Scientist: The target is a ferrous iron transporter FeoA-like domain-containing protein from an unclassified Helicobacter: MTLINAVHGKYYKIDKIDTKNQELINRFMSLGVYEGTVVTPAFETSLKQTYSVYIDGMQVALRRSEAKIIYIEEVVGEAVDNA
The starting antibody Fv, numbered sequentially along each chain, is: VH: EVKLEESGGGLVQPGRSMKLSCVASGFIFGDAQMNWVRQSPEKGLEWIAQISNKALNYETYYSDSVKGRFTISRDDSKSSVYLQMKNLRSEDMGIYYCTWLNQAQKNWGQGTSVTVSS VL: DVVMTQTPLSLPVSLGDQASISCRSSQSDPKYYLYLSVHWYLQKPGQSPKLLIHRASNRASGVPDRFSGSGSGTDFTLKISRVEAEDLGVYFCSQNLIHSVTFGGGTKLELK

Modelled complex:
């Protein structure tokens, strides 16, 4: 699934970014949008032309065309114990 | 190469005001979310304020220790972020860093020193 | 408010020693901590902090592989497998939060 399918109140890890456009990759890197980053929708939105998310404490506004190429996997929160 | 250069620090009396500036280069400043972080021997590193970008309506956020006294602002045409500090107290003394922390590299300026002395 | 508790405050070592520094977050929502923005910095004397590790375990560019980060949830560790002279200084952990940033109190890595 891509970021356009993300549900407010859920958390997602960026799996891949499907582009070879270096200018867009550079913009994404400057915004913290890269593989392994955890993102969460900032609002519920039905308009679907602008996607606002939190990334590493920052709100980021993405166009639908940008959000369509950001592949995500849902993260399910667990208790801290990783020993 | 990302560069962040703070200025405007110095000696100030308690109760007075001071404005810090930070000039940025080497990245798309208009997309960045900027922070001020200060460092003192007593408190270590302390986040002070954050300002969002134009797309997020330049929303601002403050630590409780400075809320109501400090104002963060930016001028995208000058690639600059500012910290207006009013009613300064001795506990505000320290090195103030302009920071861009919301991306992979986590960039810091060299800092500007603020001394609050009666 | 989220507090980062960092231990020890001072870590005296000899060159070649292994070093380990701990950081604990008071963040109560465990889903934030599975994939956290916990970052590690080194501040050498007279310098600003420099990124070592981002997102718990990812070395920043140019950071030697003797530095490793681990942990998840609320407990995070930075390890140095063989301390070198250029590694001396103060280490900080941090966590980016929505609309704020919190820092650990620092660990001074210093010669015995």
């Amino acid at each position: 699934m891509t970021l356009i399918n993300a549900v407010h109140g859920k958390y997602y890890k960026i799996d891949k970014i499907d582009t070879k456009n270096q200018e867009l990759i550079n913009r994404f890197m400057s915004l913290g949008v890269y593989e392994g980053t955890v993102v969460t929708p900032a609002f519920e939105t039905s308009l679907k032309q602008t996607y606002s998310v939190y990334i590493d404490g920052m709100q980021v506004a993405l166009r639908r065309s940008e959000a369509k190429i950001i592949y995500i996997e849902e993260v399910v929160g667990e208790a801290v114990d990783n020993a | 190469e990302v560069k962040l250069e703070e200025s405007g620090g110095g000696l100030v009396q308690p109760g007075r005001s001071m404005k810090l500036s930070c000039v940025a280069s080497g990245f798309i400043f208009g997309d960045a979310q900027m922070n001020w972080v200060r460092q003192s021997p007593e408190k270590g590193l302390e986040w002070i304020a954050q300002i969002s970008n134009k797309a997020l309506n330049y929303e601002t956020y403050y630590s409780d220790s400075v809320k109501g006294r400090f104002t963060i602002s930016r001028d995208d045409s000058k690639s600059s972020v500012y910290l207006q500090m009013k009613n300064l107290r001795s506990e505000d003394m320290g090195i103030y860093y302009c920071t861009w922390l919301n991306q992979a590299q986590k960039n810091w300026g060299q800092g500007t020193s603020v001394t609050v002395s009666s | 408010d989220v507090v980062m508790t960092q231990t020890p405050l001072s870590l005296p070592v000899s060159l070649g020693d292994q070093a380990s520094i701990s950081c604990r977050s008071s963040q109560s929502d465990p889903k934030y901590y599975l994939y956290l923005s916990v970052h590690w910095y080194l501040q050498k004397p007279g310098q600003s902090p420099k990124l070592l590790i981002h997102r718990a375990s990812n070395r920043a560019s140019g950071v030697p592989d003797r530095f490793s980060g681990s942990g998840s949830g609320t407990d995070f560790t930075l390890k140095i497998s063989r301390v070198e002279a250029e590694d001396l200084g103060v280490y900080f952990c941090s966590q980016n939060l929505i609309h704020s940033v919190t820092f650990g109190g620092g660990t001074k890595l210093e010669l015995k």

Colleague: Every structure and outcome here is a computed prediction, not a measurement.

Scientist: The first trial changes VH N to K at position 53, with VL P to I at position 30 and L to S at position 34. None of the original residues has a steady target contact. What happens?

Colleague: It ranks far worse than the starting design, which remains the baseline. No binding pose is predicted with confidence, and the contacts don't explain why.

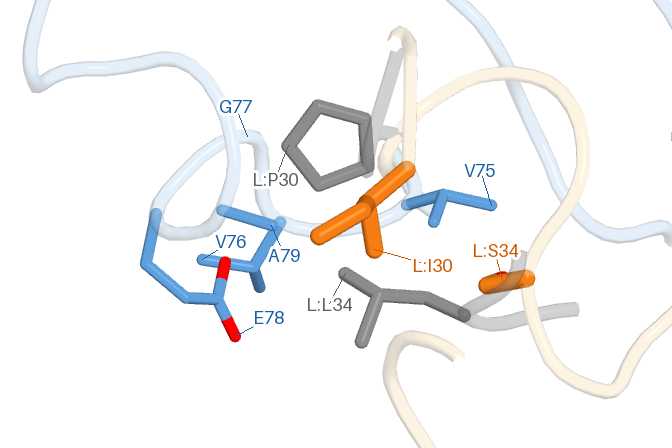
VL P to I at position 30 and L to S at position 34 near target V75 to A79, with old side chains gray, new ones orange and target residues blue. Dashes in these pictures mark polar contacts in a single prediction; some don't hold up in repeat predictions, and the text doesn't count them.

Scientist: Next come VH A to K at position 32, and VL Y to R at position 32 and Y to G at position 35. Only VL Y32 has a steady contact, against target Y11.

Colleague: Predicted affinity is far lower, and the pose is uncertain. Losing aromatic packing or adding positive charges could contribute, but the mutations can't be separated.

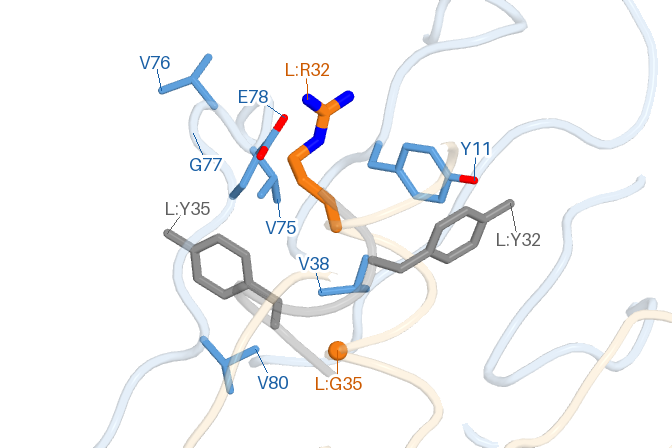
VL Y to R at position 32 and Y to G at position 35, with target Y11, V38 and V80.

Scientist: What about VL Y to D at position 32 and N to I at position 96? Y32 rests on target Y11, while N96 packs against target D56 and hydrogen-bonds to its side chain and backbone.

Colleague: That is computed to be unfavorable, with no reliable pose. Isoleucine's side chain cannot make those hydrogen bonds, a plausible cost, though the aspartate may matter too.

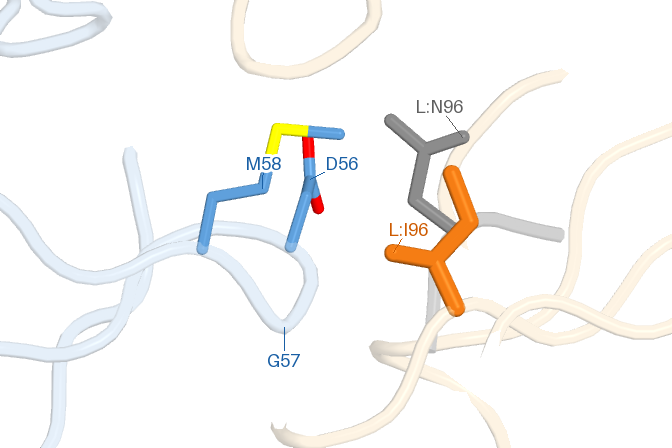
VL N to I at position 96, with target D56, G57 and M58.

Scientist: Take VH L to F at position 56 and VL L to G at position 34. L56 lies against target Q59, and L34 has no steady partner.

Colleague: The ranking is about the same. In a shifted pose, F56 reaches target A42, F43, S52, Y54 and Q59, while G34 grazes target V38. The VH K106 salt bridge to target D56 disappears, so gains and losses may cancel.

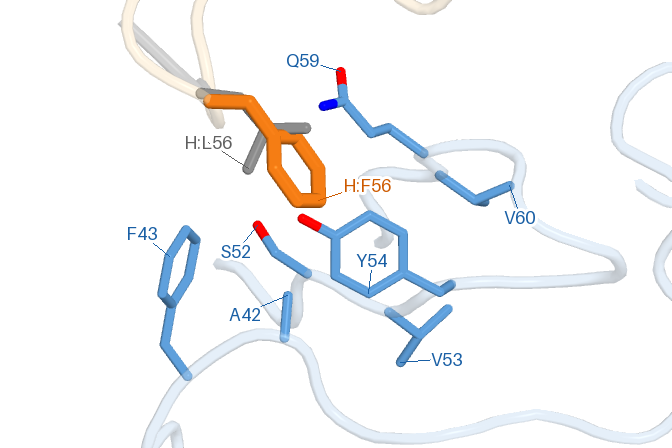
VH L to F at position 56 near target F43, Y54 and Q59, with the old binder laid onto the new pose.

Scientist: Now VH N to K at position 53, with VL K to R at position 31 and R to K at position 55. Only R55 has a steady contact, packing on target G36 and hydrogen-bonding to its backbone.

Colleague: This is expected to be a much weaker binder, with no dependable pose. Lysine keeps arginine's charge but lacks its flat, hydrogen-bonding guanidinium group. VH K53 is also suspect, appearing in both this setback and the first.

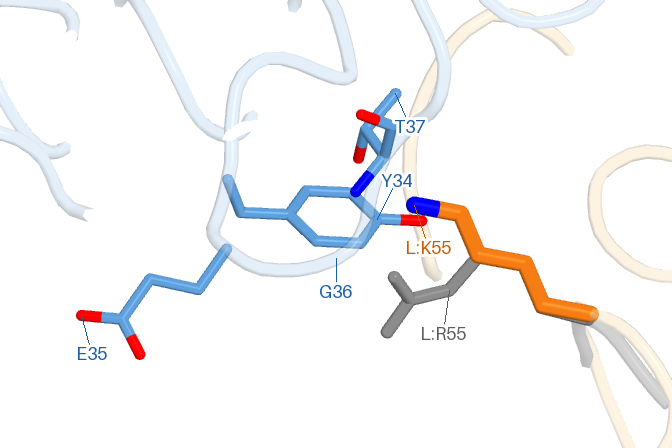
VL R to K at position 55 near target Y34 and G36, with the variant laid onto the earlier design's pose.

Scientist: How about VH N to S at position 53, with VL K to P at position 31 and L to S at position 97? Only L97 reaches the target, just brushing G57.

Colleague: Predicted affinity is essentially unchanged. S97 still brushes target G57, and the other new residues find no steady partner, which may explain the tolerance. VL Y32 moves from target Y11 to V75.

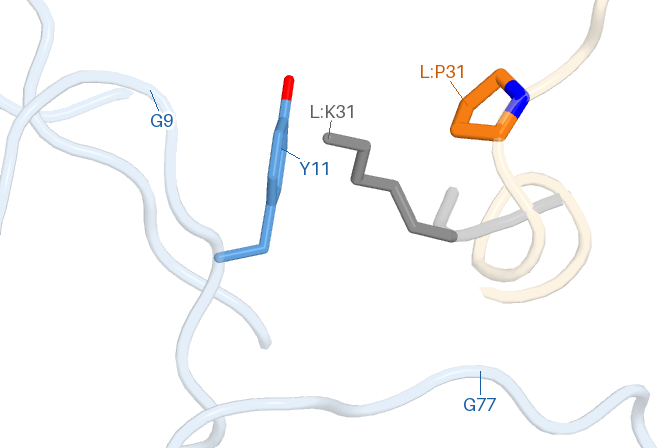
VL K to P at position 31, with target G9, Y11 and G77.

Scientist: In VL, suppose we change L to P at position 34 and Y to R at position 35. Neither holds a steady contact.

Colleague: It ranks level with the baseline. The pose shifts and R35 packs against target D81, but VL Y32 leaves target Y11. This loop seems able to trade contacts without a net gain.

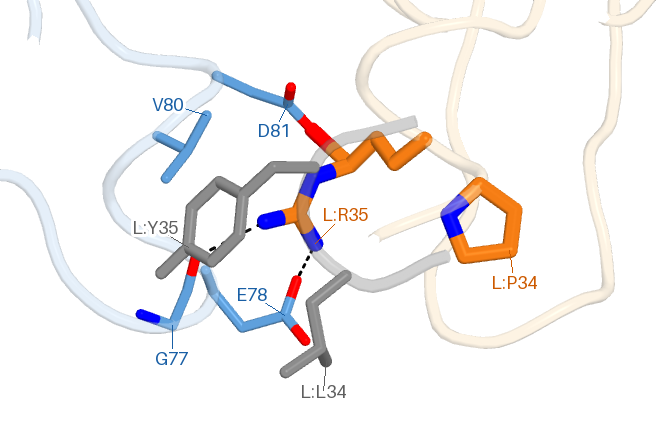
VL L to P at position 34 and Y to R at position 35 near target V80 and D81, with the old binder laid onto the new pose.

Scientist: Consider VH A to G at position 104, with VL P to S at position 30 and I to L at position 98. A104 packs against target Y34 and I98 against target Y54, while P30 has no steady contact.

Colleague: The computed effect is neutral. G104 only skims target Y34, and VL Y32 loses target Y11. L98 keeps the packing on target Y54, suggesting that either aliphatic side chain suits that ring.

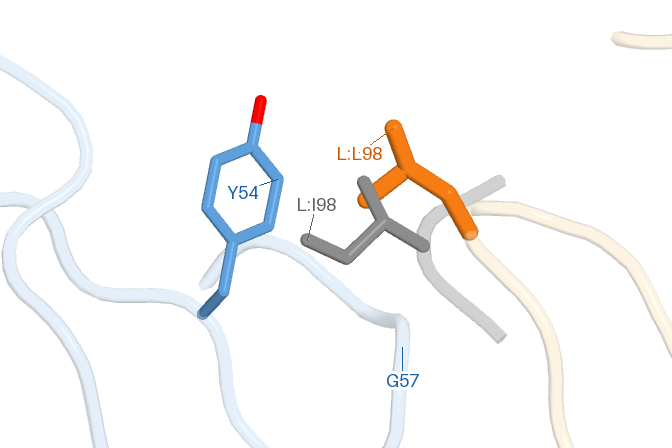
VL I to L at position 98, with target Y54 and G57.

Scientist: The next trial changes VL N to K at position 96, L to F at position 97 and I to E at position 98. The originals respectively hydrogen-bond to target D56, graze G57 and pack on Y54.

Colleague: It ranks worse, and the placement is uncertain. Lysine may not reproduce asparagine's hydrogen-bond geometry, and glutamate puts a charge where hydrophobic packing was.

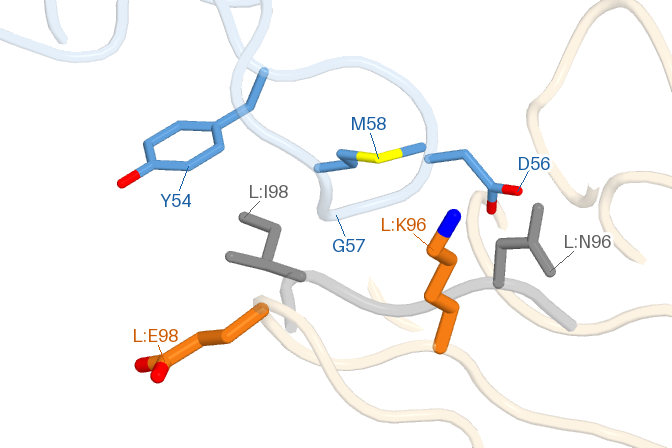
VL N to K at position 96 and I to E at position 98, with target Y54 and D56.

Scientist: And VL L to H at position 34, S to R at position 37 and N to K at position 96? L34 has no steady partner, S37 lightly touches target D56, and N96 hydrogen-bonds to it.

Colleague: Predicted affinity is much lower, with no trustworthy pose. Positive charge near an aspartate sounds attractive, but these long side chains may crowd the site.

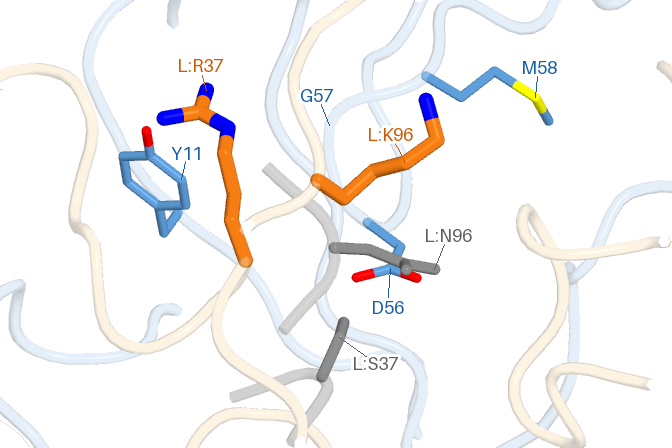
VL S to R at position 37 and N to K at position 96, with target Y11 and D56.

Scientist: What of VL S to T at position 37, L to S at position 97 and V to I at position 101? S37 grazes target D56, L97 grazes target G57, and V101 has no steady contact.

Colleague: This ranks better and becomes the baseline, carrying all three mutations forward. T37 and S97 keep those light contacts, while the longer I101 packs against target M58. That hydrophobic contact may help, but no mutation is isolated.

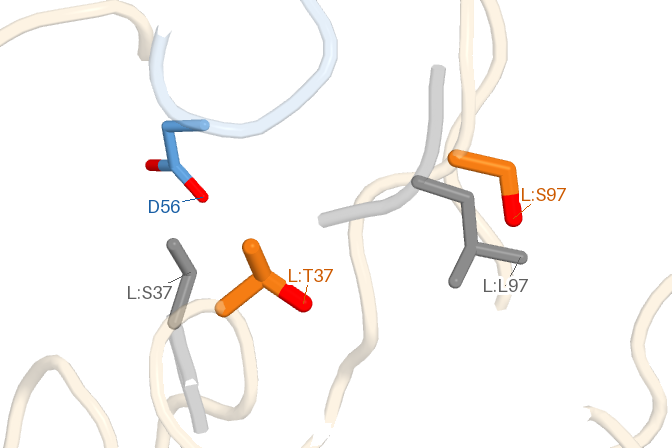
VL S to T at position 37 and L to S at position 97, with target D56.

Scientist: In VH, take Q to M at position 33, Q to W at position 50 and L to H at position 101. Q33 hydrogen-bonds to the target's Q59 backbone, and the others barely reach target M58.

Colleague: That is computed to be strongly unfavorable, with no convincing pose. Methionine gives up the hydrogen bond, and the new rings may be too bulky beside target M58.

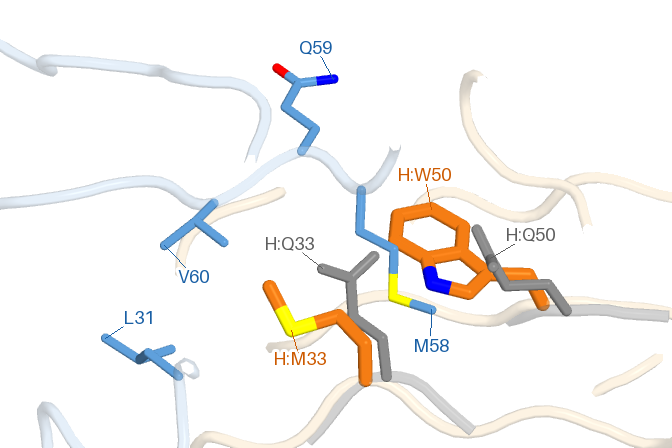
VH Q to M at position 33 and Q to W at position 50, with target M58 and Q59.

Scientist: What about VL R to K at position 55 and N to R at position 96? R55 now packs on target Y34 and hydrogen-bonds to it and the G36 backbone. N96 still holds target D56.

Colleague: A much weaker binder is expected, and the pose is unresolved. Both hydrogen-bonding residues change together, so the loss can't be assigned, but it fits the earlier replacements at each position.

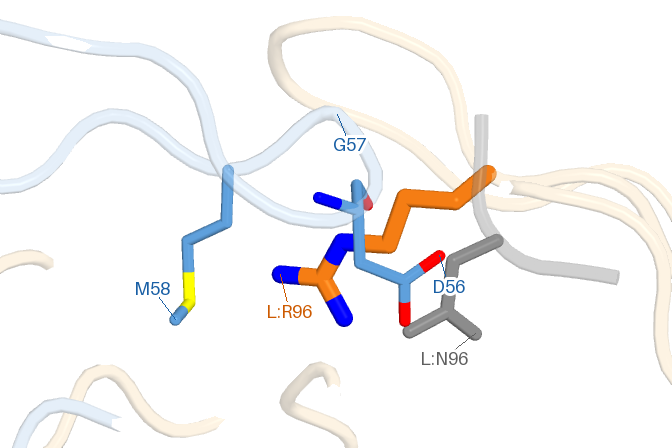
VL N to R at position 96, with target D56, G57 and M58.

Scientist: Next are VL Y to E at position 32, Y to W at position 35 and I to L at position 101. Y32 packs on target Y11 and I101 on target M58, while Y35 has no steady partner.

Colleague: The ranking hardly changes. In a shifted pose, E32 meets target G77, VL L36 takes over target Y11, and neither W35 nor L101 has a steady contact. So neither the Y32 ring nor the I101 contact appears essential.

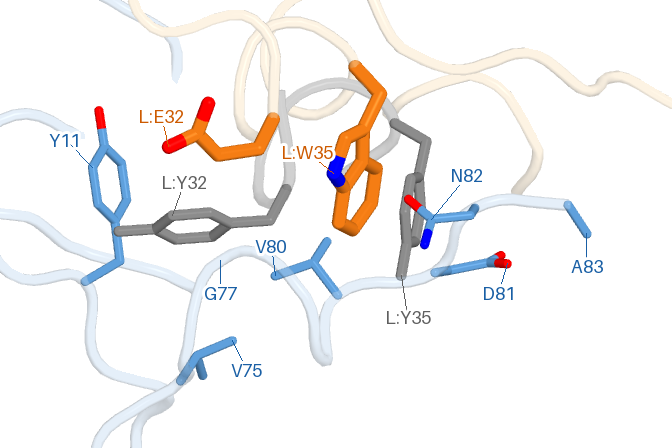
VL Y to E at position 32 and Y to W at position 35, with target Y11, G77 and V80.

Scientist: Suppose we combine VH L to F at position 56 with VL Y to F at position 33 and T to I at position 37. L56 packs against target Q59 and A61, Y33 skims target V80, and T37 skims target D56.

Colleague: Predicted affinity is lower. The pose shifts, F56 adds target V60, and F33 packs on target Y11 and G77, so the contacts don't explain the drop. I37 still skims target D56, perhaps a poor neighbor for a nonpolar side chain.

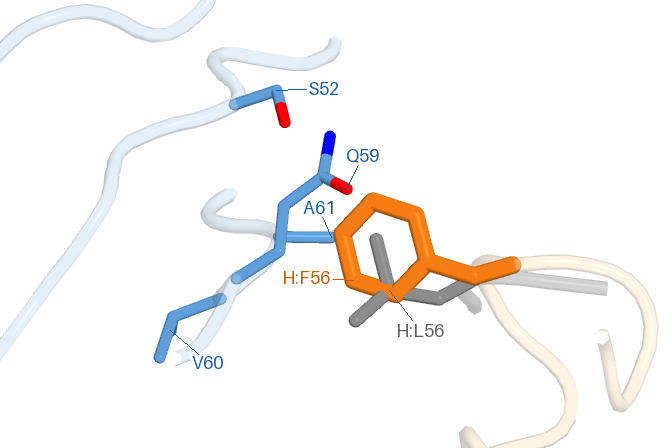
VH L to F at position 56, with target Q59, V60 and A61.

Scientist: How about VH N to S at position 102 and A to Y at position 104, with VL S to N at position 97? N102 packs on target M58 and shares a backbone hydrogen bond with target G32. A104 rests on target Y34, and S97 brushes target G57.

Colleague: It ranks worse. Y104 gains a hydrogen bond to target Y34, but S102 only grazes target D56. As the pose shifts, VH W100 leaves target S30 and VL R55 loses its bond to target G36. Those losses probably outweigh the gain.

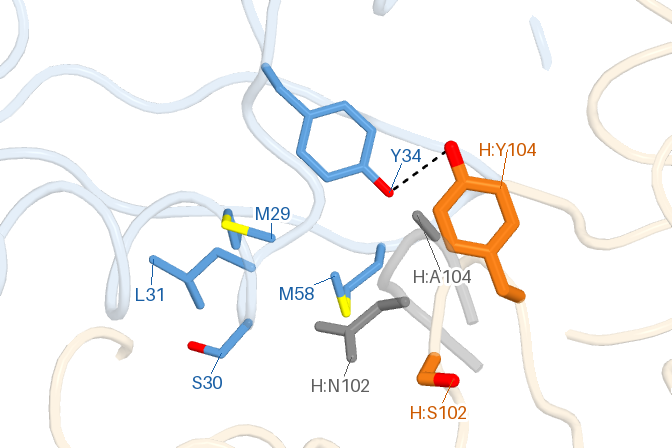
VH N to S at position 102 and A to Y at position 104, with target S30, Y34 and M58.

Scientist: Now take VH N to S at position 53 and L to G at position 101. N53 just touches target L31, and L101 just touches target M58.

Colleague: Predicted affinity is far higher, and both mutations enter the baseline. S53 has no steady contact and G101 still grazes target M58, but the pose shifts. VH D31 gains packing on target R27 and L31, and VH N102 hydrogen-bonds to the target's M29 backbone, although some contacts with target Y34, M58 and Q59 go. Glycine may let CDR-H3 settle differently. S53 appeared in a neutral trial, which hints at glycine's role without isolating it.

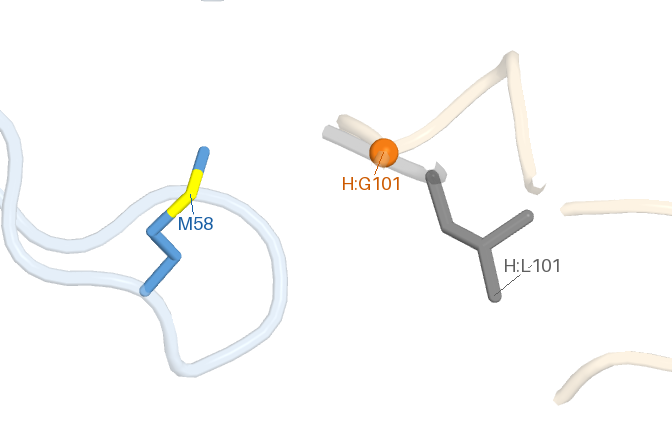
VH L to G at position 101, with target M58.

Scientist: Which design is best overall?

Colleague: That one, which ranks far better than the start and has a confidently predicted interface. It carries VH S53 and G101 with VL T37, S97 and I101: VH: EVKLEESGGGLVQPGRSMKLSCVASGFIFGDAQMNWVRQSPEKGLEWIAQISSKALNYETYYSDSVKGRFTISRDDSKSSVYLQMKNLRSEDMGIYYCTWGNQAQKNWGQGTSVTVSS VL: DVVMTQTPLSLPVSLGDQASISCRSSQSDPKYYLYLTVHWYLQKPGQSPKLLIHRASNRASGVPDRFSGSGSGTDFTLKISRVEAEDLGVYFCSQNSIHSITFGGGTKLELK

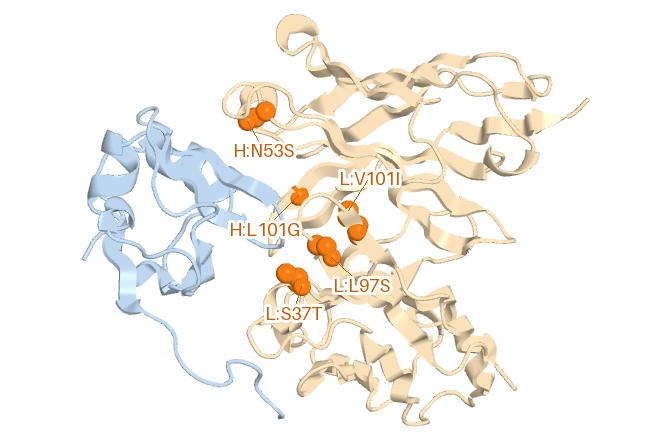
The whole final complex, with the target pale blue, the binder pale orange and side chains that differ from the start as orange spheres.

Scientist: What does this target want from a binder?

Colleague: The predictions favor polar partners around target D56: hydrogen bonds from VL N96 and H39, a salt bridge from VH K106, and a small hydroxyl-bearing residue at VL 37. The amides of VH N102 and Q103 suit the target's backbone at M29, S30 and G32, with Q103 also bonding to target Y34 and T37. Acidic VH D31 pairs with target R27. Aliphatic VL I98 and VH L56 cover target Y54 and Q59, while VL Y33 and L36 pack on target Y11. Several of these roles rest on modelled contacts alone.

The predictions also favor small residues at VH 53 and 101. They disfavor designs that replace VL N96, put lysine at VH 53 or VL 55, or add bulk near target D56 and M58, though those mutations always come in combinations.